The target was a Retron Se72 family effector protein from Betaproteobacteria, possibly a single domain of it. The site was a set of strands with exposed aromatic side chains, bordered by loops carrying lysines and aspartates.

Target sequence: MAEVLTGRSVGVIRCYYPLKGYGFIRRLKGKDVFFYRSDASGEEMLFDGAQVSFILQEENKGPRAFEIERIG

Starting nanobody (VHH): QVQLQESGGGLVQPGGSLRLSCAASGRLSSDFDMSWFRQAPGKEREFVAVARWIDGTIFYADSVQGRFTVSRDDAKNTVYLQMNSLKPEDTAVYYCAIDQRLTSKSSETYWGQGTQVTVSA

The two are predicted to dock like this:
């Protein structure tokens, strides 16, 4: 059986630009993580300081967050 | 106030290369991003890439990953877009933009005038 690796990262919404449809999440360690509005469960949680969990992808495009959900 | 000066657009054949520049001047905060967008006739403006100035994060849209490269000159507050392996579908007006945060609740957005990139045989 293949081992299932589950890992959600946590961070804080740092900025969100509604007219551009993207923003950045601040992590404890590492560079800020890019996200598209479409990868968040709702716009109402995309304010500076909101705590979130997400799936981190670090590929040649830069770090990107998927499946962004509010914590708490 | 922030001013943006774009340059480097032009006409090239498929497979060719162009390098765009965008220089920012004026009152910049310490927390800003410089980005590239493009808009083809009859289409909505499309995100191309962003450089987050405070920590050096760069992110690319899927459509350009591997072909376009962003670089920075921190001393000149200038971002470059090196466009390689150009295709006809890259034809668009390319816009440089800055977003800067003034306070935790306040930000400003500035756009350049755009530079035309045309890829055709």
């Amino acid at each position: 059986m293949a081992e299932v690796l589950t890992g959600r990262s946590v961070g804080v919404i740092r900025c969100y630009y509604p007219l551009k449809g993207y923003g950045f999440i601040r992590r404890l360690k590492g560079k800020d993580v890019f996200f598209y509005r479409s990868d968040a469960s709702g716009e109402e949680m995309l304010f500076d300081g909101a705590q979130v969990s997400f799936i981190l992808q670090e590929e040649n495009k830069g770090p990107r967050a998927f499946e962004i959900e509010r914590i708490g | 106030q922030v001013q943006l000066q774009e340059s480097g657009g032009g006409l090239v054949q498929p497979g060719g290369s162009l390098r765009l520049s965008c220089a920012a001047s004026g009152r910049l905060s310490s927390d800003f991003d410089m980005s590239w967008f493009r808009q083809a006739p009859g289409k909505e403006r499309e995100f191309v890439a962003v450089a987050r100035w405070i920590d050096g994060t760069i992110f690319y849209a899927d459509s350009v990953q591997g072909r376009f490269t962003v670089s920075r000159d921190d001393a000149k507050n200038t971002v470059y877009l090196q466009m390689n392996s150009l295709k006809p579908e890259d034809t668009a007006v390319y816009y440089c933009a800055i977003d800067q945060r003034l306070t935790s609740k306040s930000s400003e957005t500035y756009w350049g005038q755009g530079t035309q990139v045309t890829v055709s045989a």

Residues are numbered sequentially along each chain, without an antibody numbering scheme. All structures were computed, and every effect described here rests on a model's rating of the predicted interface, with nothing measured.

In the starting model, binder F47, V50 and F59 covered the aromatic patch formed by target Y22, F24, F34 and Y36. Around it, binder R52, D62 and D99 made salt bridges with target D32, K61 and K20, respectively. Each step modified the working design, meaning the best one so far, and was compared with it.

The first step, I58T in CDR2, was predicted to be harmful. Both isoleucine and threonine only grazed target K61, G62 and P63. Elsewhere, binder S107 came to rest against target Y17, while binder D55 lost its packing against target D32. The position's own contacts did not explain the drop, which may have come from a shift in the loop.

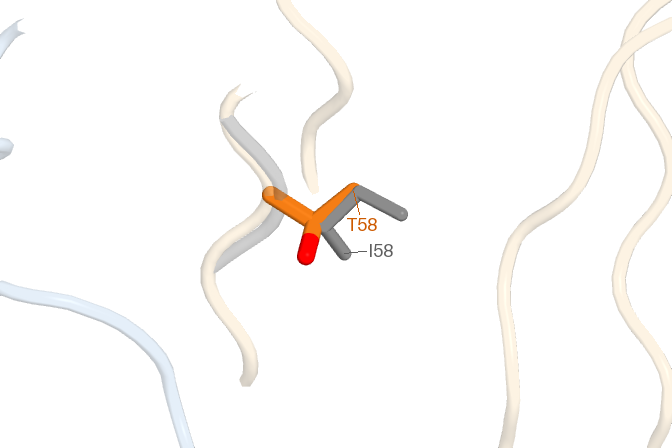
I58T, with the old side chain in gray and the new in orange; target residues, blue in the close-ups, were too distant to draw here. Each close-up shows one of several predicted models, with close polar atoms joined by dashes; the text goes by what most predictions agree on, which may be fewer bonds.

S104D, in CDR3, scored about level with the starting design. Serine lay at the margin of target D48, and so did aspartate, perhaps too far out for the like charges to matter. S104 was retained.

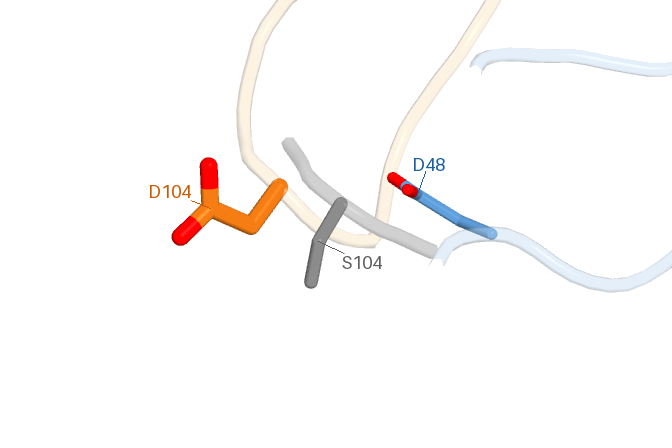
S104D beside target D48.

Placing a neutral amide at the same position, S104N, was predicted to be harmless but brought no gain. Asparagine also just brushed target D48, suggesting that this peripheral position was indifferent among small polar side chains. It was not adopted.

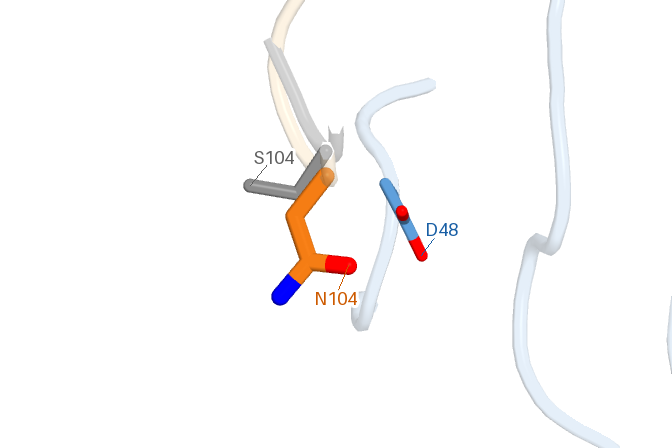
S104N beside target D48.

With D33N in CDR1, the modelled interface improved. Aspartate had hydrogen-bonded to target Y17, whereas asparagine bonded to target Y22 and lay against F24. Binder D99 also gained a hydrogen bond and packing with target Y22, although binder F37 and F47 lost their packing on that ring and binder S35 lost its bond to target K20. A neutral amide can donate hydrogen bonds and is cheaper to bury than a carboxylate, which plausibly suited these aromatic surroundings. D33N entered the working design.

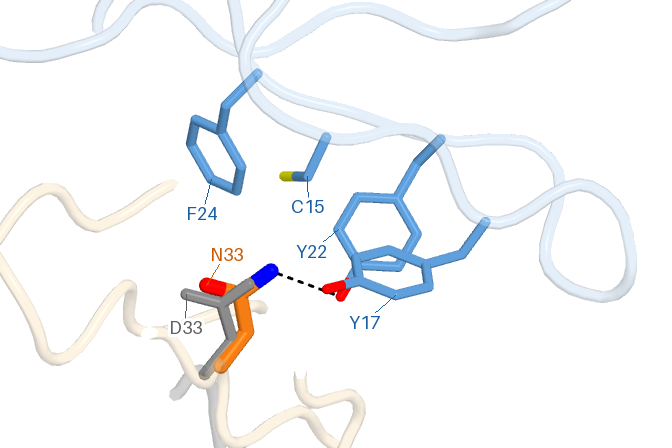
D33N among target C15, Y17, Y22 and F24.

The charge reversal R101E in CDR3 lowered predicted affinity. In the working design, arginine made a salt bridge with target D48 and a backbone hydrogen bond to target Y17, though it sat near the like-charged target R14. Glutamate touched target C15 and Y17 and hydrogen-bonded to the latter, but the bridge was gone, as was the packing of binder D99 on target Y22. Pairing with D48 apparently mattered more than relieving repulsion from R14, and R101 stayed.

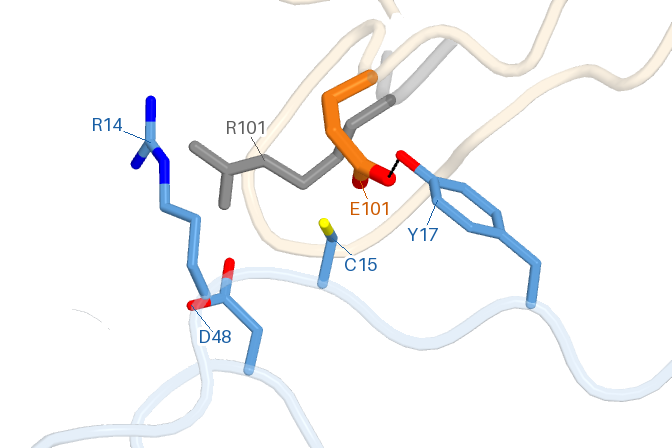
R101E with target R14, C15, Y17 and D48.

G56D, in CDR2, scored below the working design and was dropped. Like glycine, aspartate made only glancing contact with target K31, and no salt bridge formed. The contacts left the result unexplained, although glycine often allows turn geometries that other residues find costly.

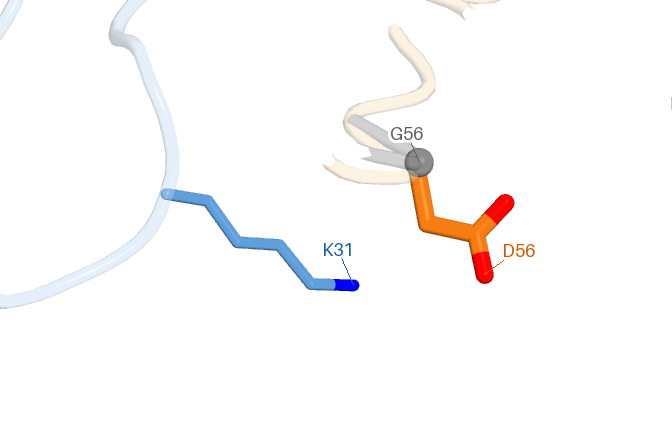
G56D near target K31.

Adding a hydroxyl with F59Y in CDR2 left predicted affinity essentially unchanged. Phenylalanine nestled among target F34, Y36, K61, G62 and R64. Tyrosine kept these contacts, reached target P63 and hydrogen-bonded to R64, while binder R52 came near the positive target R26. The ring seemed to do the work, with the new bond perhaps only repaying the cost of taking the hydroxyl out of water. F59 was kept.

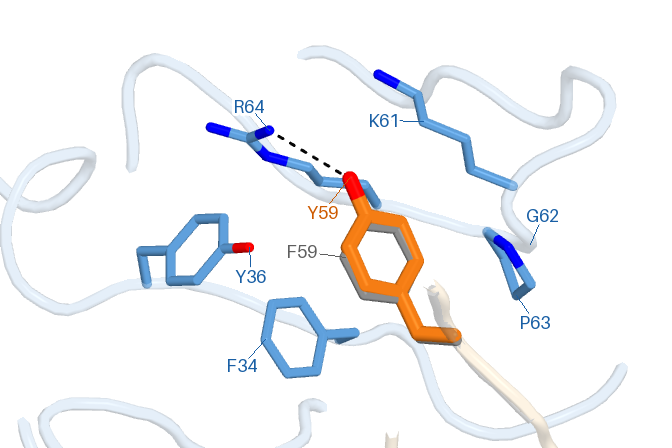
F59Y among target F34, Y36, K61, G62, P63 and R64.

The next step combined T57P and F59L in CDR2 and was predicted to be very harmful. Threonine had rested on target F24 and P63 and hydrogen-bonded to the backbone of target D32, close to where the binder's F59 ring sat. The variant could not be placed reliably, so its contacts were unknown. Proline cannot donate a hydrogen bond and leucine lacks a flat aromatic face, so either might have been responsible. Neither was carried forward.

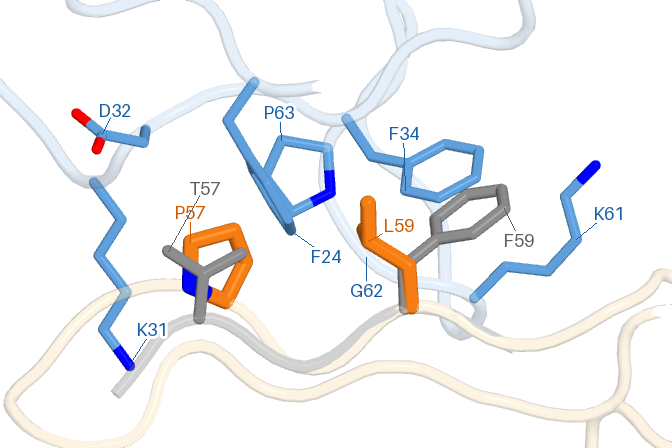
T57P and F59L laid onto the earlier design's pose, with target F24, D32, F34, K61 and P63 among the residues drawn.

Y110K, at the end of CDR3, raised predicted affinity. Neither tyrosine nor lysine did more than skim target K20, so direct contacts did not account for the gain. The effect may have been indirect: binder T109 settled against target Y17, and binder R52 traded proximity to target R14 for proximity to R26. Y110K joined D33N in the working design.

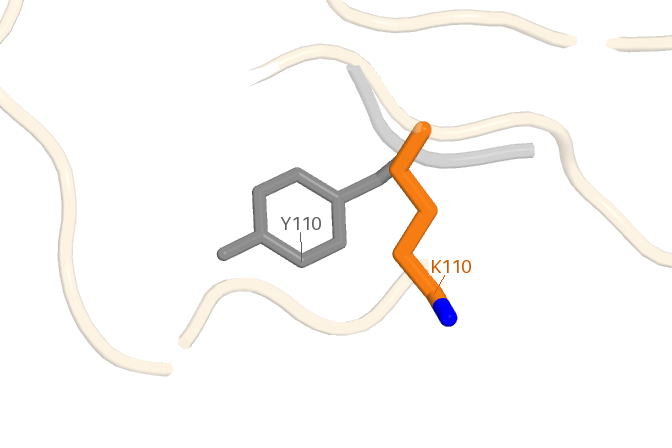
Y110K, with no target residue near enough to draw.

After I54W in CDR2, the modelled interface deteriorated sharply. Isoleucine had lain at the fringe of target R26 and D32, and the tryptophan variant had no trustworthy placement. The bulky indole may not have fitted at this edge, but there were no dependable contacts to confirm that. I54 remained.

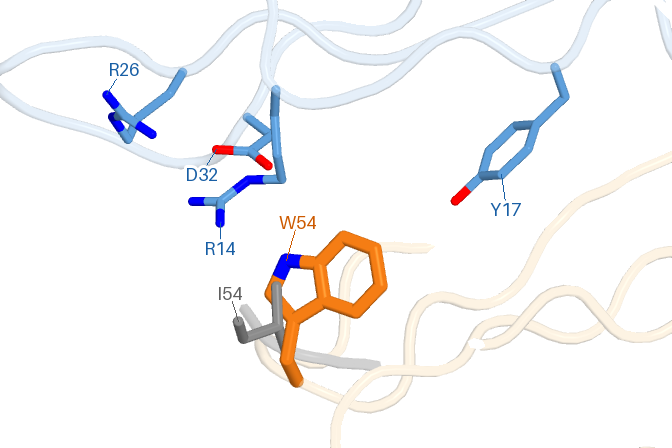
I54W with target R14, Y17, R26 and D32.

I98V, which removed one carbon near the base of CDR3, was predicted to be harmful. The isoleucine backbone had hydrogen-bonded to target K20, whereas valine scarcely reached that lysine, and binder T109 lost its packing on target Y17. Since the lost bond involved the main chain, the larger side chain probably helped by positioning the loop. The working design kept I98.

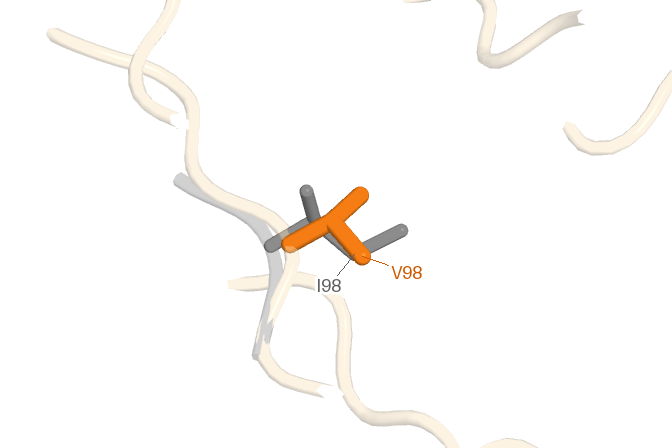
I98V, with no target residue within drawing distance.

F59M, in CDR2, scored far below the working design and was discarded. Methionine still touched target F34 and R64 but gave up Y36, K61 and G62. The neighbouring framework loosened too: binder Y60 lost its backbone hydrogen bond with target K61, binder D62 its packing on K61, and binder Q65 its packing on target N60. Together with the tolerance of tyrosine, this suggested that an aromatic ring here held the whole stretch against the target loop.

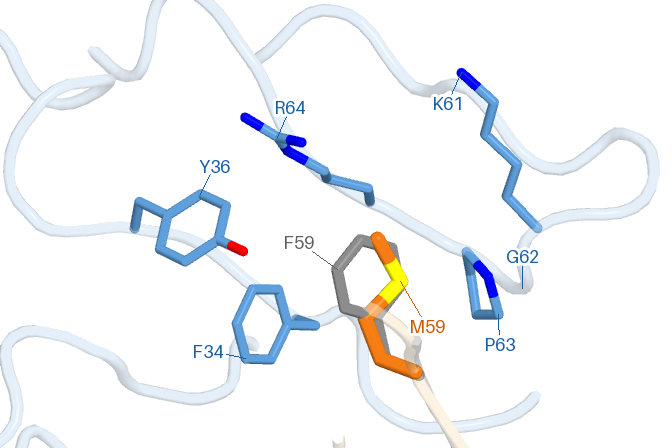
F59M among target F34, Y36, K61, G62, P63 and R64.

Pairing N33L in CDR1 with V50I in CDR2 gave much lower predicted affinity. Asparagine had hydrogen-bonded to target Y22 and lain against Y22 and F24, while valine contacted both rings and target F34. The model found no convincing arrangement for the variant. Loss of the polar bond or crowding over the shared rings could have been the cause, but the substitutions were not tested separately. Both were set aside.

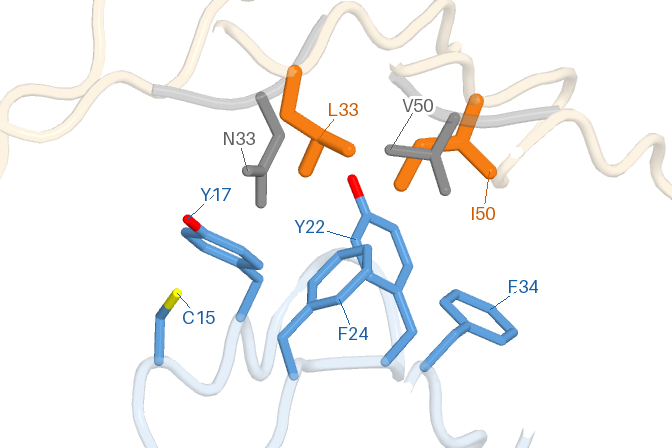
N33L and V50I with target C15, Y17, Y22, F24 and F34.

N33S in CDR1 together with R101Y in CDR3 made the modelled interface deteriorate severely. The original residues had supplied the hydrogen bond to target Y22 and the salt bridge with target D48, and the variant's position was too uncertain to assign new contacts. Serine has a shorter reach and tyrosine has no positive charge, so either interaction may have suffered. The working design was unchanged.

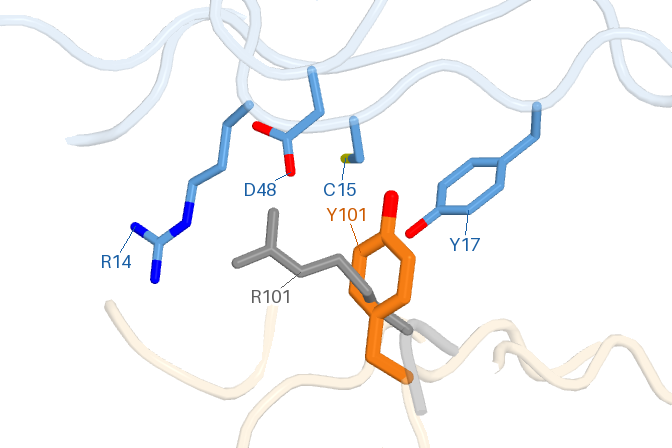
R101Y with target R14, C15, Y17 and D48.

Another step made N33I in CDR1 and S107D in CDR3, a combination predicted to be strongly harmful. Again no reliable complex emerged. Binder S107 had only brushed target Y17, whereas N33 engaged target Y22 and F24, and isoleucine could not reproduce its side-chain hydrogen bond. This hinted that the asparagine mattered, although every replacement of it came with a second substitution. The pair was not kept.

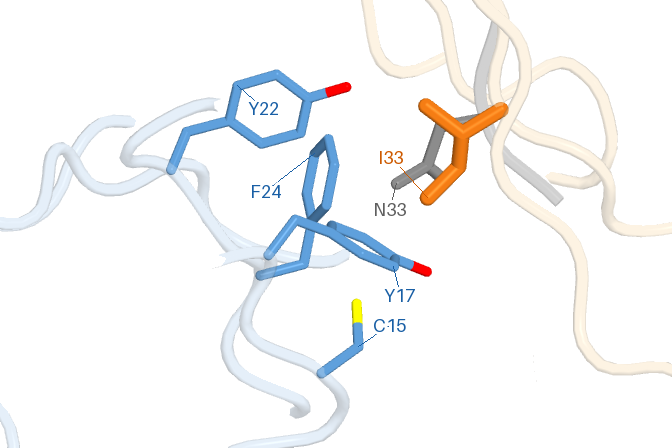
N33I among target C15, Y17, Y22 and F24.

R101K and T109S, both in CDR3, together scored above the working design. Lysine preserved the salt bridge with target D48 and added a hydrogen bond to the backbone of target R14. Serine gave up threonine's packing on target Y17, staying only loosely near Y17 and K20. The lysine's new bond was a plausible source of the gain, but neither substitution was tested alone. Both were adopted.

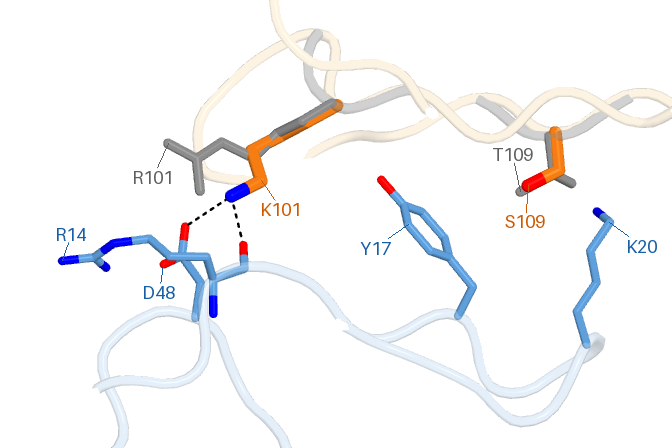
R101K and T109S with target R14, Y17, K20 and D48.

The best design overall thus carried D33N, R101K, T109S and Y110K. It scored far above the starting nanobody, and its interface was predicted with confidence.

Final sequence: QVQLQESGGGLVQPGGSLRLSCAASGRLSSDFNMSWFRQAPGKEREFVAVARWIDGTIFYADSVQGRFTVSRDDAKNTVYLQMNSLKPEDTAVYYCAIDQKLTSKSSESKWGQGTQVTVSA

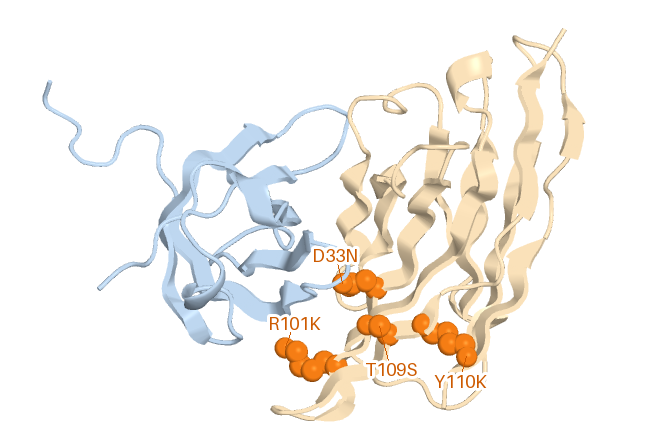
The whole final complex, with the target in pale blue, the binder in pale orange and the side chains that differ from the start as orange spheres.

For this target, the predictions favored a binder that covered the aromatic patch with closely fitting, uncharged side chains. Binder position 59 needed a ring, phenylalanine or tyrosine, against target F34, Y36 and the stretch from K61 to R64. Binder F47 and V50 supplied further hydrophobic cover, and at position 33 asparagine was preferred to aspartate beside target Y22 and F24.

Around the patch, the models favored complementary charges: a positive residue at binder position 101 for target D48, alongside the retained bridges from binder R52, D62 and D99 to target D32, K61 and K20. Hydrogen bonds from binder D55, T57 and Y60 to the target backbone completed the rim, and lysine was preferred to tyrosine at binder position 110 despite little direct contact. The predictions argued against removing the binder's ring at 59, reversing the charge at 101 or placing tryptophan at 54. They also favored keeping binder G56, I58 and I98, where even modest substitutions with little target contact lowered predicted affinity.